Engineer: The target is a cytoplasmic protein from Hyphomicrobiales: MNRQELERAQSHSVHNRAELETSRRCGCFHCESVFTASAVLHWTDRSRVQGEWTALCPSCGIDSVIGDAAGFGMSPVFLREMKDRWFGSGRA

The starting nanobody, numbered sequentially along its chain, is: QVQLQESGGGLVQPGGSLRLSCAASGFTFSDYAMSWVRQAPGEGREWVSTIASDGGVTYYADSVKGRFTIARDNVKNTLYLLMDSLKSDDTAVYYCARLKSGPRLGGYWGQGTQVTVSS

Predicted complex (target, then binder):
């Protein structure tokens, strides 16, 4: 994926409750797990402006969840590329 | 202004215990999931644990499961990490964080507290 695609995908990990609820598969790009929206039990970052919520991953609790309704398949390659871009850069 | 201030670090022998605290101010603490993240010398940042906003669910990295306990007090706006059975691999600076995903770890971080596990 190019930089713009990686950034567009990341933008779907914030205030995304409605999008996740219409997704067939959701994925976490921190721990790379795949699950359905019904597995998301906790939400964070309660937006007072838009009223939308951000999902916490049911396996690791990080707010790095994207649903396939965003237009990205929840493949191992996609989640690994997202992990490398957004979480792998901190290694020295 | 969001402020996070960690305390409770120190030097401890292997098998020892420590309790870290994080004082939070400048935001409605009870609205947010909170995390601990650590960074060892020469390494990237490693996520340790997350606790849901109401304290009802906790999450742990595999490397600390069964040894560390995350807790919060929403009345005192304080996050805790109880660390037991410490190993040399746990040596790191520990940060209290209100995380967002991505390189905008543009969530909020404290200054960190040093934990050193050495004989």
């Amino acid at each position: 994926m190019n930089r713009q695609e990686l950034e567009r995908a990341q933008s779907h990990s914030v205030h995304n409750r409605a999008e996740l609820e219409t997704s067939r598969r959701c994925g976490c790009f921190h721990c790379e797990s795949v699950f359905t929206a019904s597995a998301v039990l906790h939400w964070t970052d309660r937006s007072r402006v838009q009223g939308e919520w951000t999902a916490l991953c049911p396996s690791c609790g990080i707010d790095s969840v994207i649903g396939d309704a965003a237009g990205f398949g929840m493949s191992p390659v996609f989640l690994r590329e997202m992990k490398d871009r957004w979480f792998g850069s901190g290694r020295a | 202004q969001v402020q996070l201030q960690e305390s409770g670090g120190g030097l401890v022998q292997p098998g020892g215990s420590l309790r870290l605290s994080c004082a939070a101010s400048g935001f409605t603490f009870s609205d947010y999931a909170m995390s601990w993240v650590r960074q060892a010398p020469g390494e990237g940042r490693e996520w340790v644990s997350t606790i849901a906003s109401d304290g009802g669910v906790t999450y742990y990295a595999d490397s600390v499961k069964g040894r560390f306990t995350i807790a919060r007090d929403n009345v005192k706006n304080t996050l805790y990490l109880l660390m037991d059975s410490l190993k040399s691999d746990d040596t790191a600076v520990y940060y209290c964080a209100r995380l967002k995903s991505g390189p905008r770890l543009g969530g909020y971080w404290g200054q960190g507290t040093q934990v050193t596990v050495s004989s």

Analyst: All the structures and binding effects here come from computation, not from measurement.

Engineer: The first round gives the binder serine in place of Thr50, serine in place of Asp54 and isoleucine in place of Val57. What happens?

Analyst: These CDR2 mutations are predicted to weaken binding. Thr50 originally rests against target Gly61 and Val57 against target His42, while Asp54 has no lasting partner. The variant cannot be placed reliably, so its contacts are unknown.

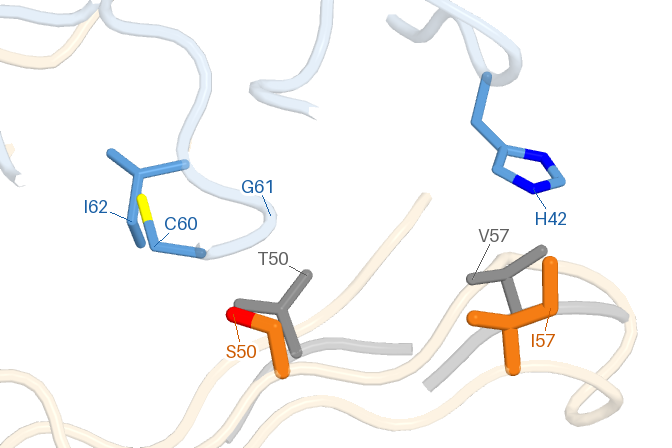
Serine in place of Thr50 and isoleucine in place of Val57 near target His42 and Gly61, with old side chains gray, new ones orange and target residues blue. In every panel, a dashed line is a polar contact in that particular model; only those that persist from model to model count as bonds in the text.

Engineer: What about asparagine in place of Asp31 and phenylalanine in place of Tyr32, in CDR1?

Analyst: Predicted binding is essentially unchanged, so the start remains the current lead. Position 31 trades a salt bridge with target Arg48 for hydrogen bonds to the backbone of target Asp45 and Arg46. Either ring at 32 lies against Asp45, and binder Pro103 gains contact with target Phe87. The gains and loss may cancel.

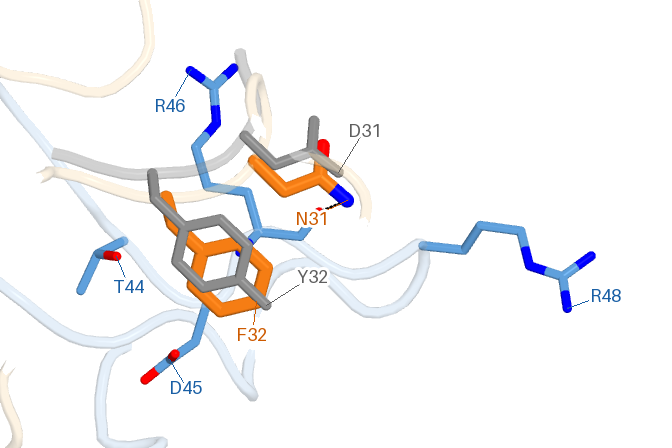
Asparagine in place of Asp31 and phenylalanine in place of Tyr32, with target Asp45, Arg46 and Arg48.

Engineer: And serine in place of Asp31, arginine in place of Tyr59 and serine in place of Gly102?

Analyst: Binding is predicted to weaken, and no dependable pose emerges. The binder gives up the acid that pairs with target Arg48 and the ring that covers the target loop from Pro58 to Gly61. Either loss could matter.

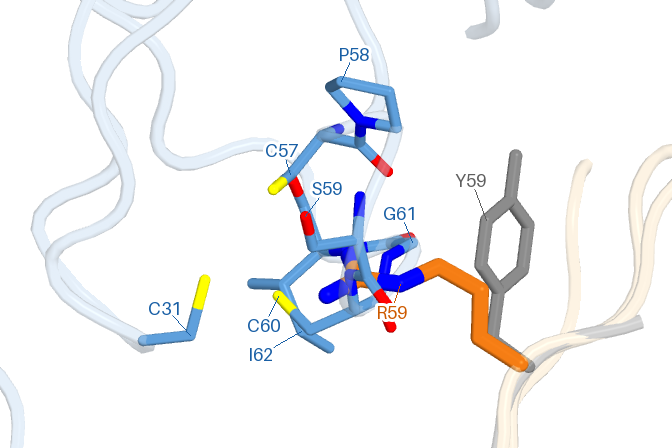
Arginine in place of Tyr59, overlaid on the earlier pose beside target Pro58 to Gly61.

Engineer: Next come lysine in place of Thr50, valine in place of Gly102 and phenylalanine in place of Pro103.

Analyst: That combination is predicted to weaken binding. Thr50 sits against target Gly61, where a long, charged lysine may not fit. The two CDR3 residues have no persistent contacts in the current lead, and the variant's placement is too uncertain to show new ones.

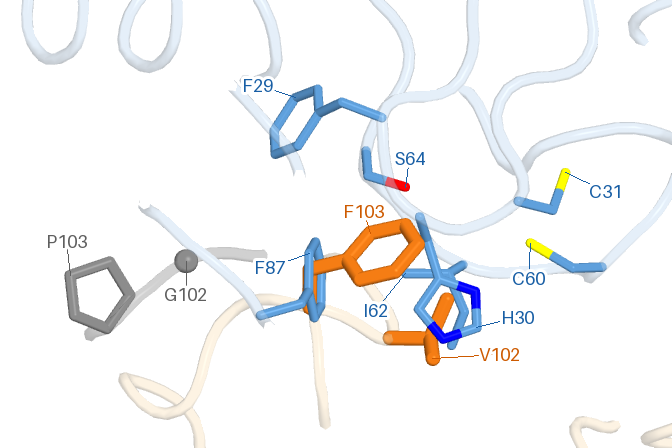
Valine in place of Gly102 and phenylalanine in place of Pro103, overlaid on the earlier pose near target Phe29, Ile62 and Phe87.

Engineer: How about histidine in place of Asp54, threonine in place of Tyr59 and histidine in place of Leu99?

Analyst: The prediction is weaker binding, with no settled arrangement. Leu99 normally meets target Ile62, a hydrophobic pairing that histidine probably serves less well, and threonine lacks the broad face of Tyr59.

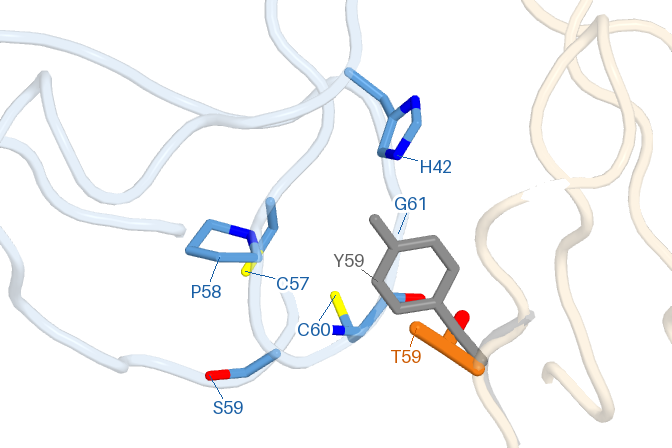
Threonine in place of Tyr59, overlaid on the earlier pose by target Pro58 to Gly61.

Engineer: What follows from asparagine in place of Tyr59, phenylalanine in place of Gly102 and tyrosine in place of Pro103?

Analyst: Together they are predicted to weaken binding. A small amide replaces the ring lying across target Cys60 and its neighbours, while CDR3 gains bulk. Without a trustworthy pose, neither explanation can be confirmed.

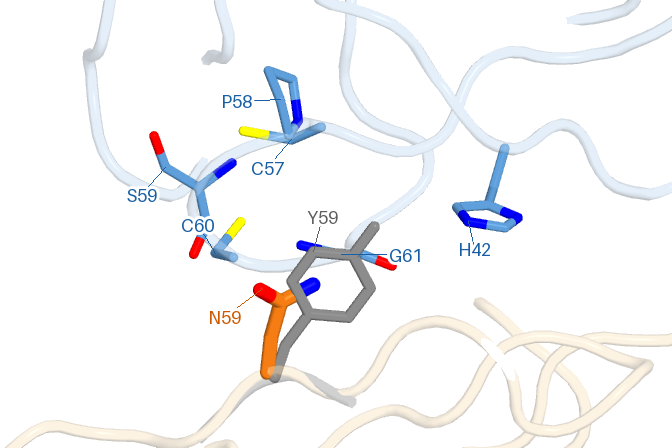
Asparagine in place of Tyr59, overlaid on the earlier pose by target Cys57 to Gly61.

Engineer: Suppose we have valine in place of Tyr59 and arginine in place of Ser101.

Analyst: This pair is predicted to weaken binding. Ser101 hydrogen bonds with target Gln10, Ser13 and Asp63 and nestles against target Phe29. Arginine may be too large there, and valine offers less surface than Tyr59, though the new contacts are unresolved.

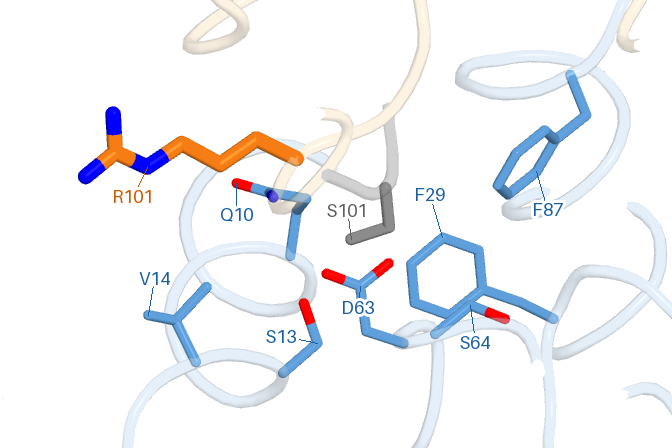
Arginine in place of Ser101, among target Gln10, Ser13, Phe29 and Asp63.

Engineer: And the same arginine in place of Ser101, with asparagine in place of Tyr59?

Analyst: Again binding is predicted to weaken against the current lead, without a reliable pose. Both rounds disturb the same two contact patches, so they cannot separate the cost of adding arginine from that of removing tyrosine.

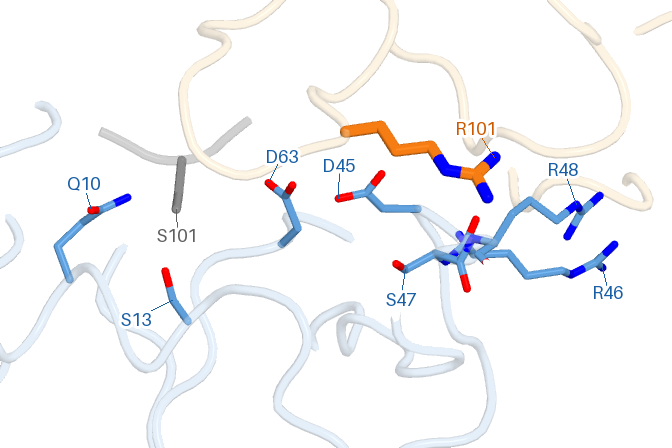
Arginine in place of Ser101, overlaid on the earlier pose near target Gln10, Asp45 and Asp63.

Engineer: What of leucine in place of Tyr59 and aspartate in place of Ser101?

Analyst: They are predicted to weaken binding, leaving the start as the current lead. Leucine is hydrophobic but lacks a flat ring, and aspartate could bring negative charge close to target Asp63. Both are inferences, since the variant has no clear placement.

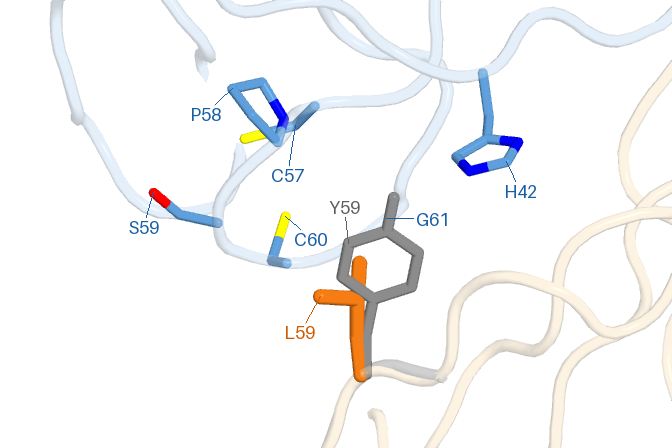
Leucine in place of Tyr59, overlaid on the earlier pose by target Pro58 to Gly61.

Engineer: Now take alanine in place of Lys100 and glycine in place of Pro103.

Analyst: These mutations are predicted to strengthen binding, and both enter the current lead. The salt bridge from Lys100 to target Asp45 disappears, and Ala100 only grazes target Asp63, but Gly103 forms a backbone-to-backbone hydrogen bond with Asp63.

The pose also moves. Binder Asp31 leaves target Arg48 to bond with the backbone of target Arg46, binder Arg104 meets target Trp86, and binder Tyr59 loses target Pro58. A smaller side chain and a freer backbone may let CDR3 settle better, though neither mutation can be credited alone.

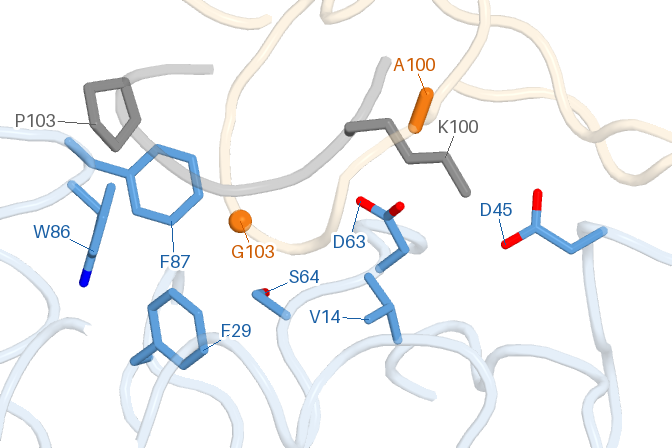
Alanine in place of Lys100 and glycine in place of Pro103, with target Asp45, Asp63 and Trp86.

Engineer: On that background, what about arginine in place of Ser30, glycine in place of Asp31 and alanine in place of Ser101?

Analyst: Predicted binding weakens. Asp31 has been touching and hydrogen bonding with target Arg46 and Ser47, whereas glycine merely brushes target Thr44. Position 101 loses its backbone bond to target Gln10, and Arg30 finds no steady partner to compensate.

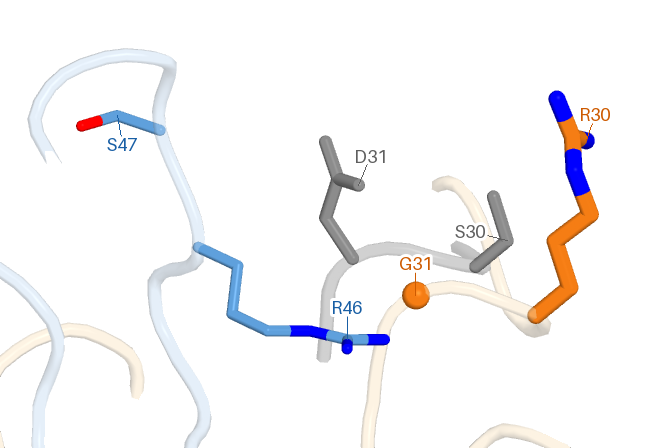
Glycine in place of Asp31 and arginine in place of Ser30, with target Arg46 and Ser47.

Engineer: Next are glutamate in place of Gly55, phenylalanine in place of Gly102 and aspartate in place of Gly107.

Analyst: The set is predicted to strengthen binding and joins the current lead. Local contacts do not explain why: neither acid steadily touches the target, and position 102 keeps its backbone bond to target Gln10 but loses that to Asp63. The benefit may be indirect, as binder Asp31 and Tyr32 gain hydrogen bonds with target Asp45.

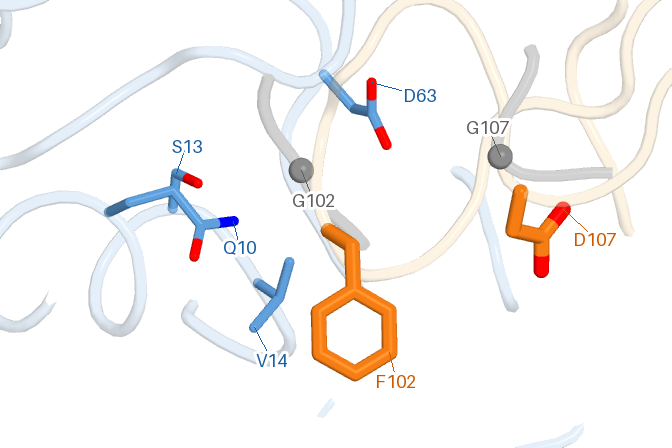
Phenylalanine in place of Gly102 and aspartate in place of Gly107, with target Gln10 and Asp63.

Engineer: How do leucine in place of Ala33 and serine in place of Phe102 fare?

Analyst: They are predicted to weaken binding greatly, leaving no credible pose. Ala33 bonds through its backbone to target Thr44 and rests on target Leu56, so leucine may crowd a close fit. Phe102's bond to target Gln10 uses the backbone, which serine could in principle also supply.

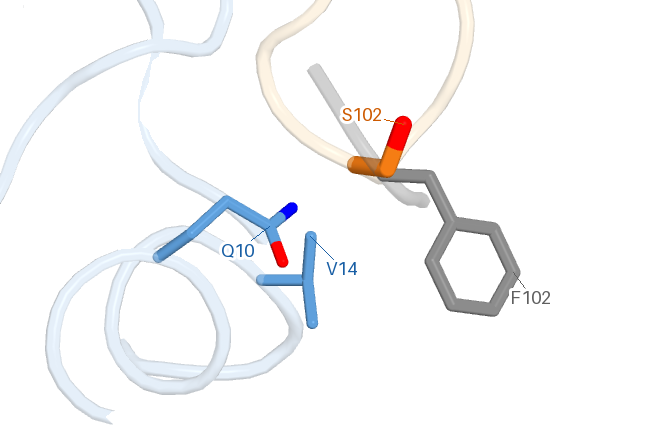
Serine in place of Phe102, near target Gln10 and Val14.

Engineer: And aspartate in place of Leu99, glutamine in place of Phe102 and asparagine in place of Arg104?

Analyst: A large weakening of binding is predicted. Position 99 still hydrogen bonds to target Thr44, but loses its hydrophobic contact with target Ile62 and puts an acid near target Asp45 and Asp63, probably causing repulsion. Gln102 and Asn104 make only glancing contacts where their predecessors engage target Gln10 and Trp86. Binder Tyr32 also loses its bond to Asp45.

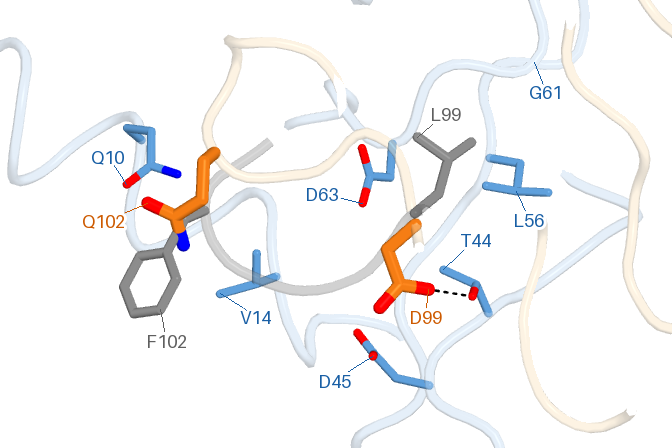
Aspartate in place of Leu99 and glutamine in place of Phe102, with target Gln10, Thr44, Asp45 and Asp63.

Engineer: What about tyrosine in place of Ala33 and glutamine in place of Val57?

Analyst: Binding is predicted to weaken sharply, and the binder's position becomes uncertain. Like leucine, tyrosine may be too large beside target Thr44 and Leu56. However, glutamine also replaces the nonpolar contact with target His42, so the cause may be shared.

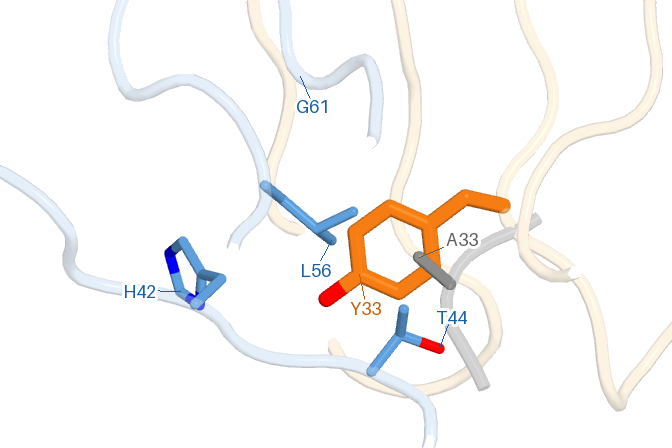
Tyrosine in place of Ala33, near target His42, Thr44 and Leu56.

Engineer: Consider methionine in place of Ser53, valine in place of Tyr59 and tyrosine in place of Gly103.

Analyst: These are predicted to weaken binding severely, despite added contacts. Met53 lies against target Trp43, Thr44, Arg46 and Trp53, and Tyr103 against target Gln10, Phe29, Trp86 and Phe87. But Val59 reaches only target Cys60, while binder Tyr32 and Phe102 lose their hydrogen bonds and binder Leu105 leaves Phe87. The added bulk may displace more useful interactions.

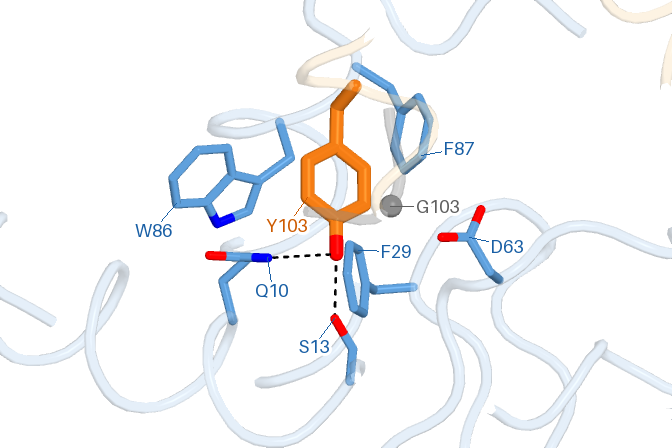
Tyrosine in place of Gly103 among target Gln10, Phe29, Trp86 and Phe87, with the old binder overlaid on the new pose.

Engineer: What happens with valine in place of Ala100 and phenylalanine in place of Arg104?

Analyst: The pair is predicted to weaken binding. Ala100's backbone bond to target Asp63 gives way to faint contacts, and position 104 moves from target Trp86 to Phe87. Binder Phe102 picks up Trp86 but loses its bond to target Gln10, and binder Leu99 leaves target Ile62, suggesting that CDR3 sits less well.

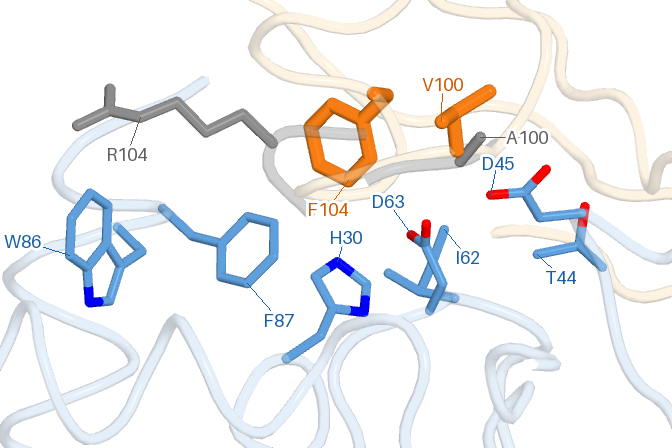
Valine in place of Ala100 and phenylalanine in place of Arg104, with target Asp63, Trp86 and Phe87.

Engineer: And glutamate in place of Ser101 with glycine in place of Phe102?

Analyst: This is predicted to strengthen binding, and both mutations are kept. Ser101's hydrogen bond in this background, to target His15, is lost, but Glu101 and Gly102 each bond through the backbone to target Gln10 and Asp63. The gain seems to reflect loop geometry more than the new charge.

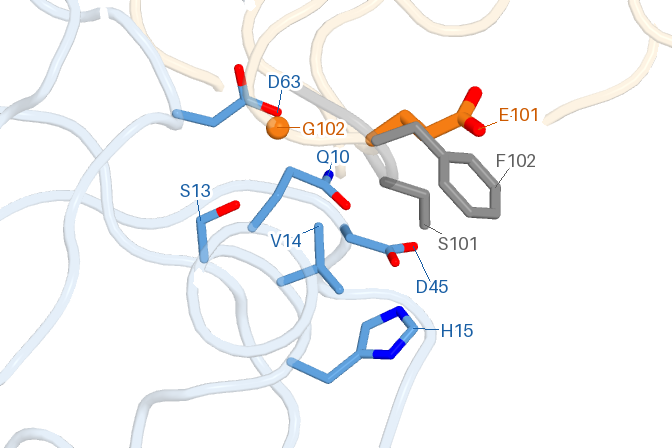
Glutamate in place of Ser101 and glycine in place of Phe102, with target Gln10, His15 and Asp63.

Engineer: Which design is best overall?

Analyst: That one, predicted to bind far more strongly than the start, with a confidently modelled interface. It carries Glu55, Ala100, Glu101, Gly103 and Asp107, with Gly102 restored: QVQLQESGGGLVQPGGSLRLSCAASGFTFSDYAMSWVRQAPGEGREWVSTIASDEGVTYYADSVKGRFTIARDNVKNTLYLLMDSLKSDDTAVYYCARLAEGGRLGDYWGQGTQVTVSS

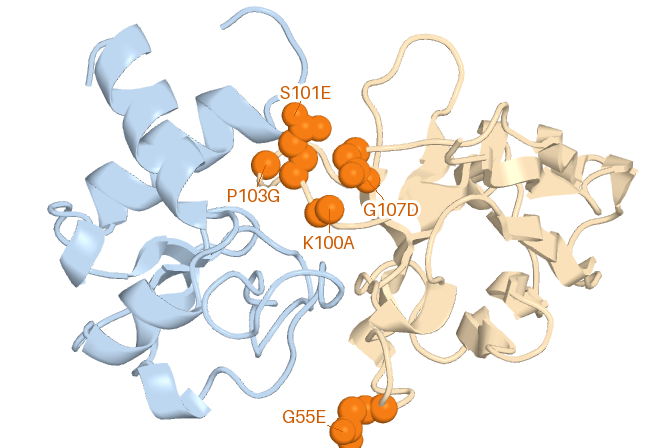
The whole final complex, with the target pale blue, the binder pale orange and side chains that differ from the start as orange spheres.

Engineer: So what does this target want from a binder?

Analyst: The predictions favor a CDR3 whose backbone reaches target Gln10 and Asp63, here with alanine at 100 and glycines at 102 and 103. Hydrophobic Leu99 and Leu105 cover target Ile62, with Leu105 also meeting target Phe87. In CDR1, they favor hydrogen bonds from positions 31 to 33 along target Thr44 to Arg46, with an aromatic ring at 32 and a small residue at 33. Binder Tyr59, Thr50 and framework Trp47 cover the target loop around Cys60 and Gly61, while compact, nonpolar Ala52 and Val57 meet target His42.

They disfavor bulk at binder positions 33, 100 and 103, an acid at 99, glycine at 31, arginine at 101 and loss of the ring at 59. Each of those preferences is inferred from mutations made in combination.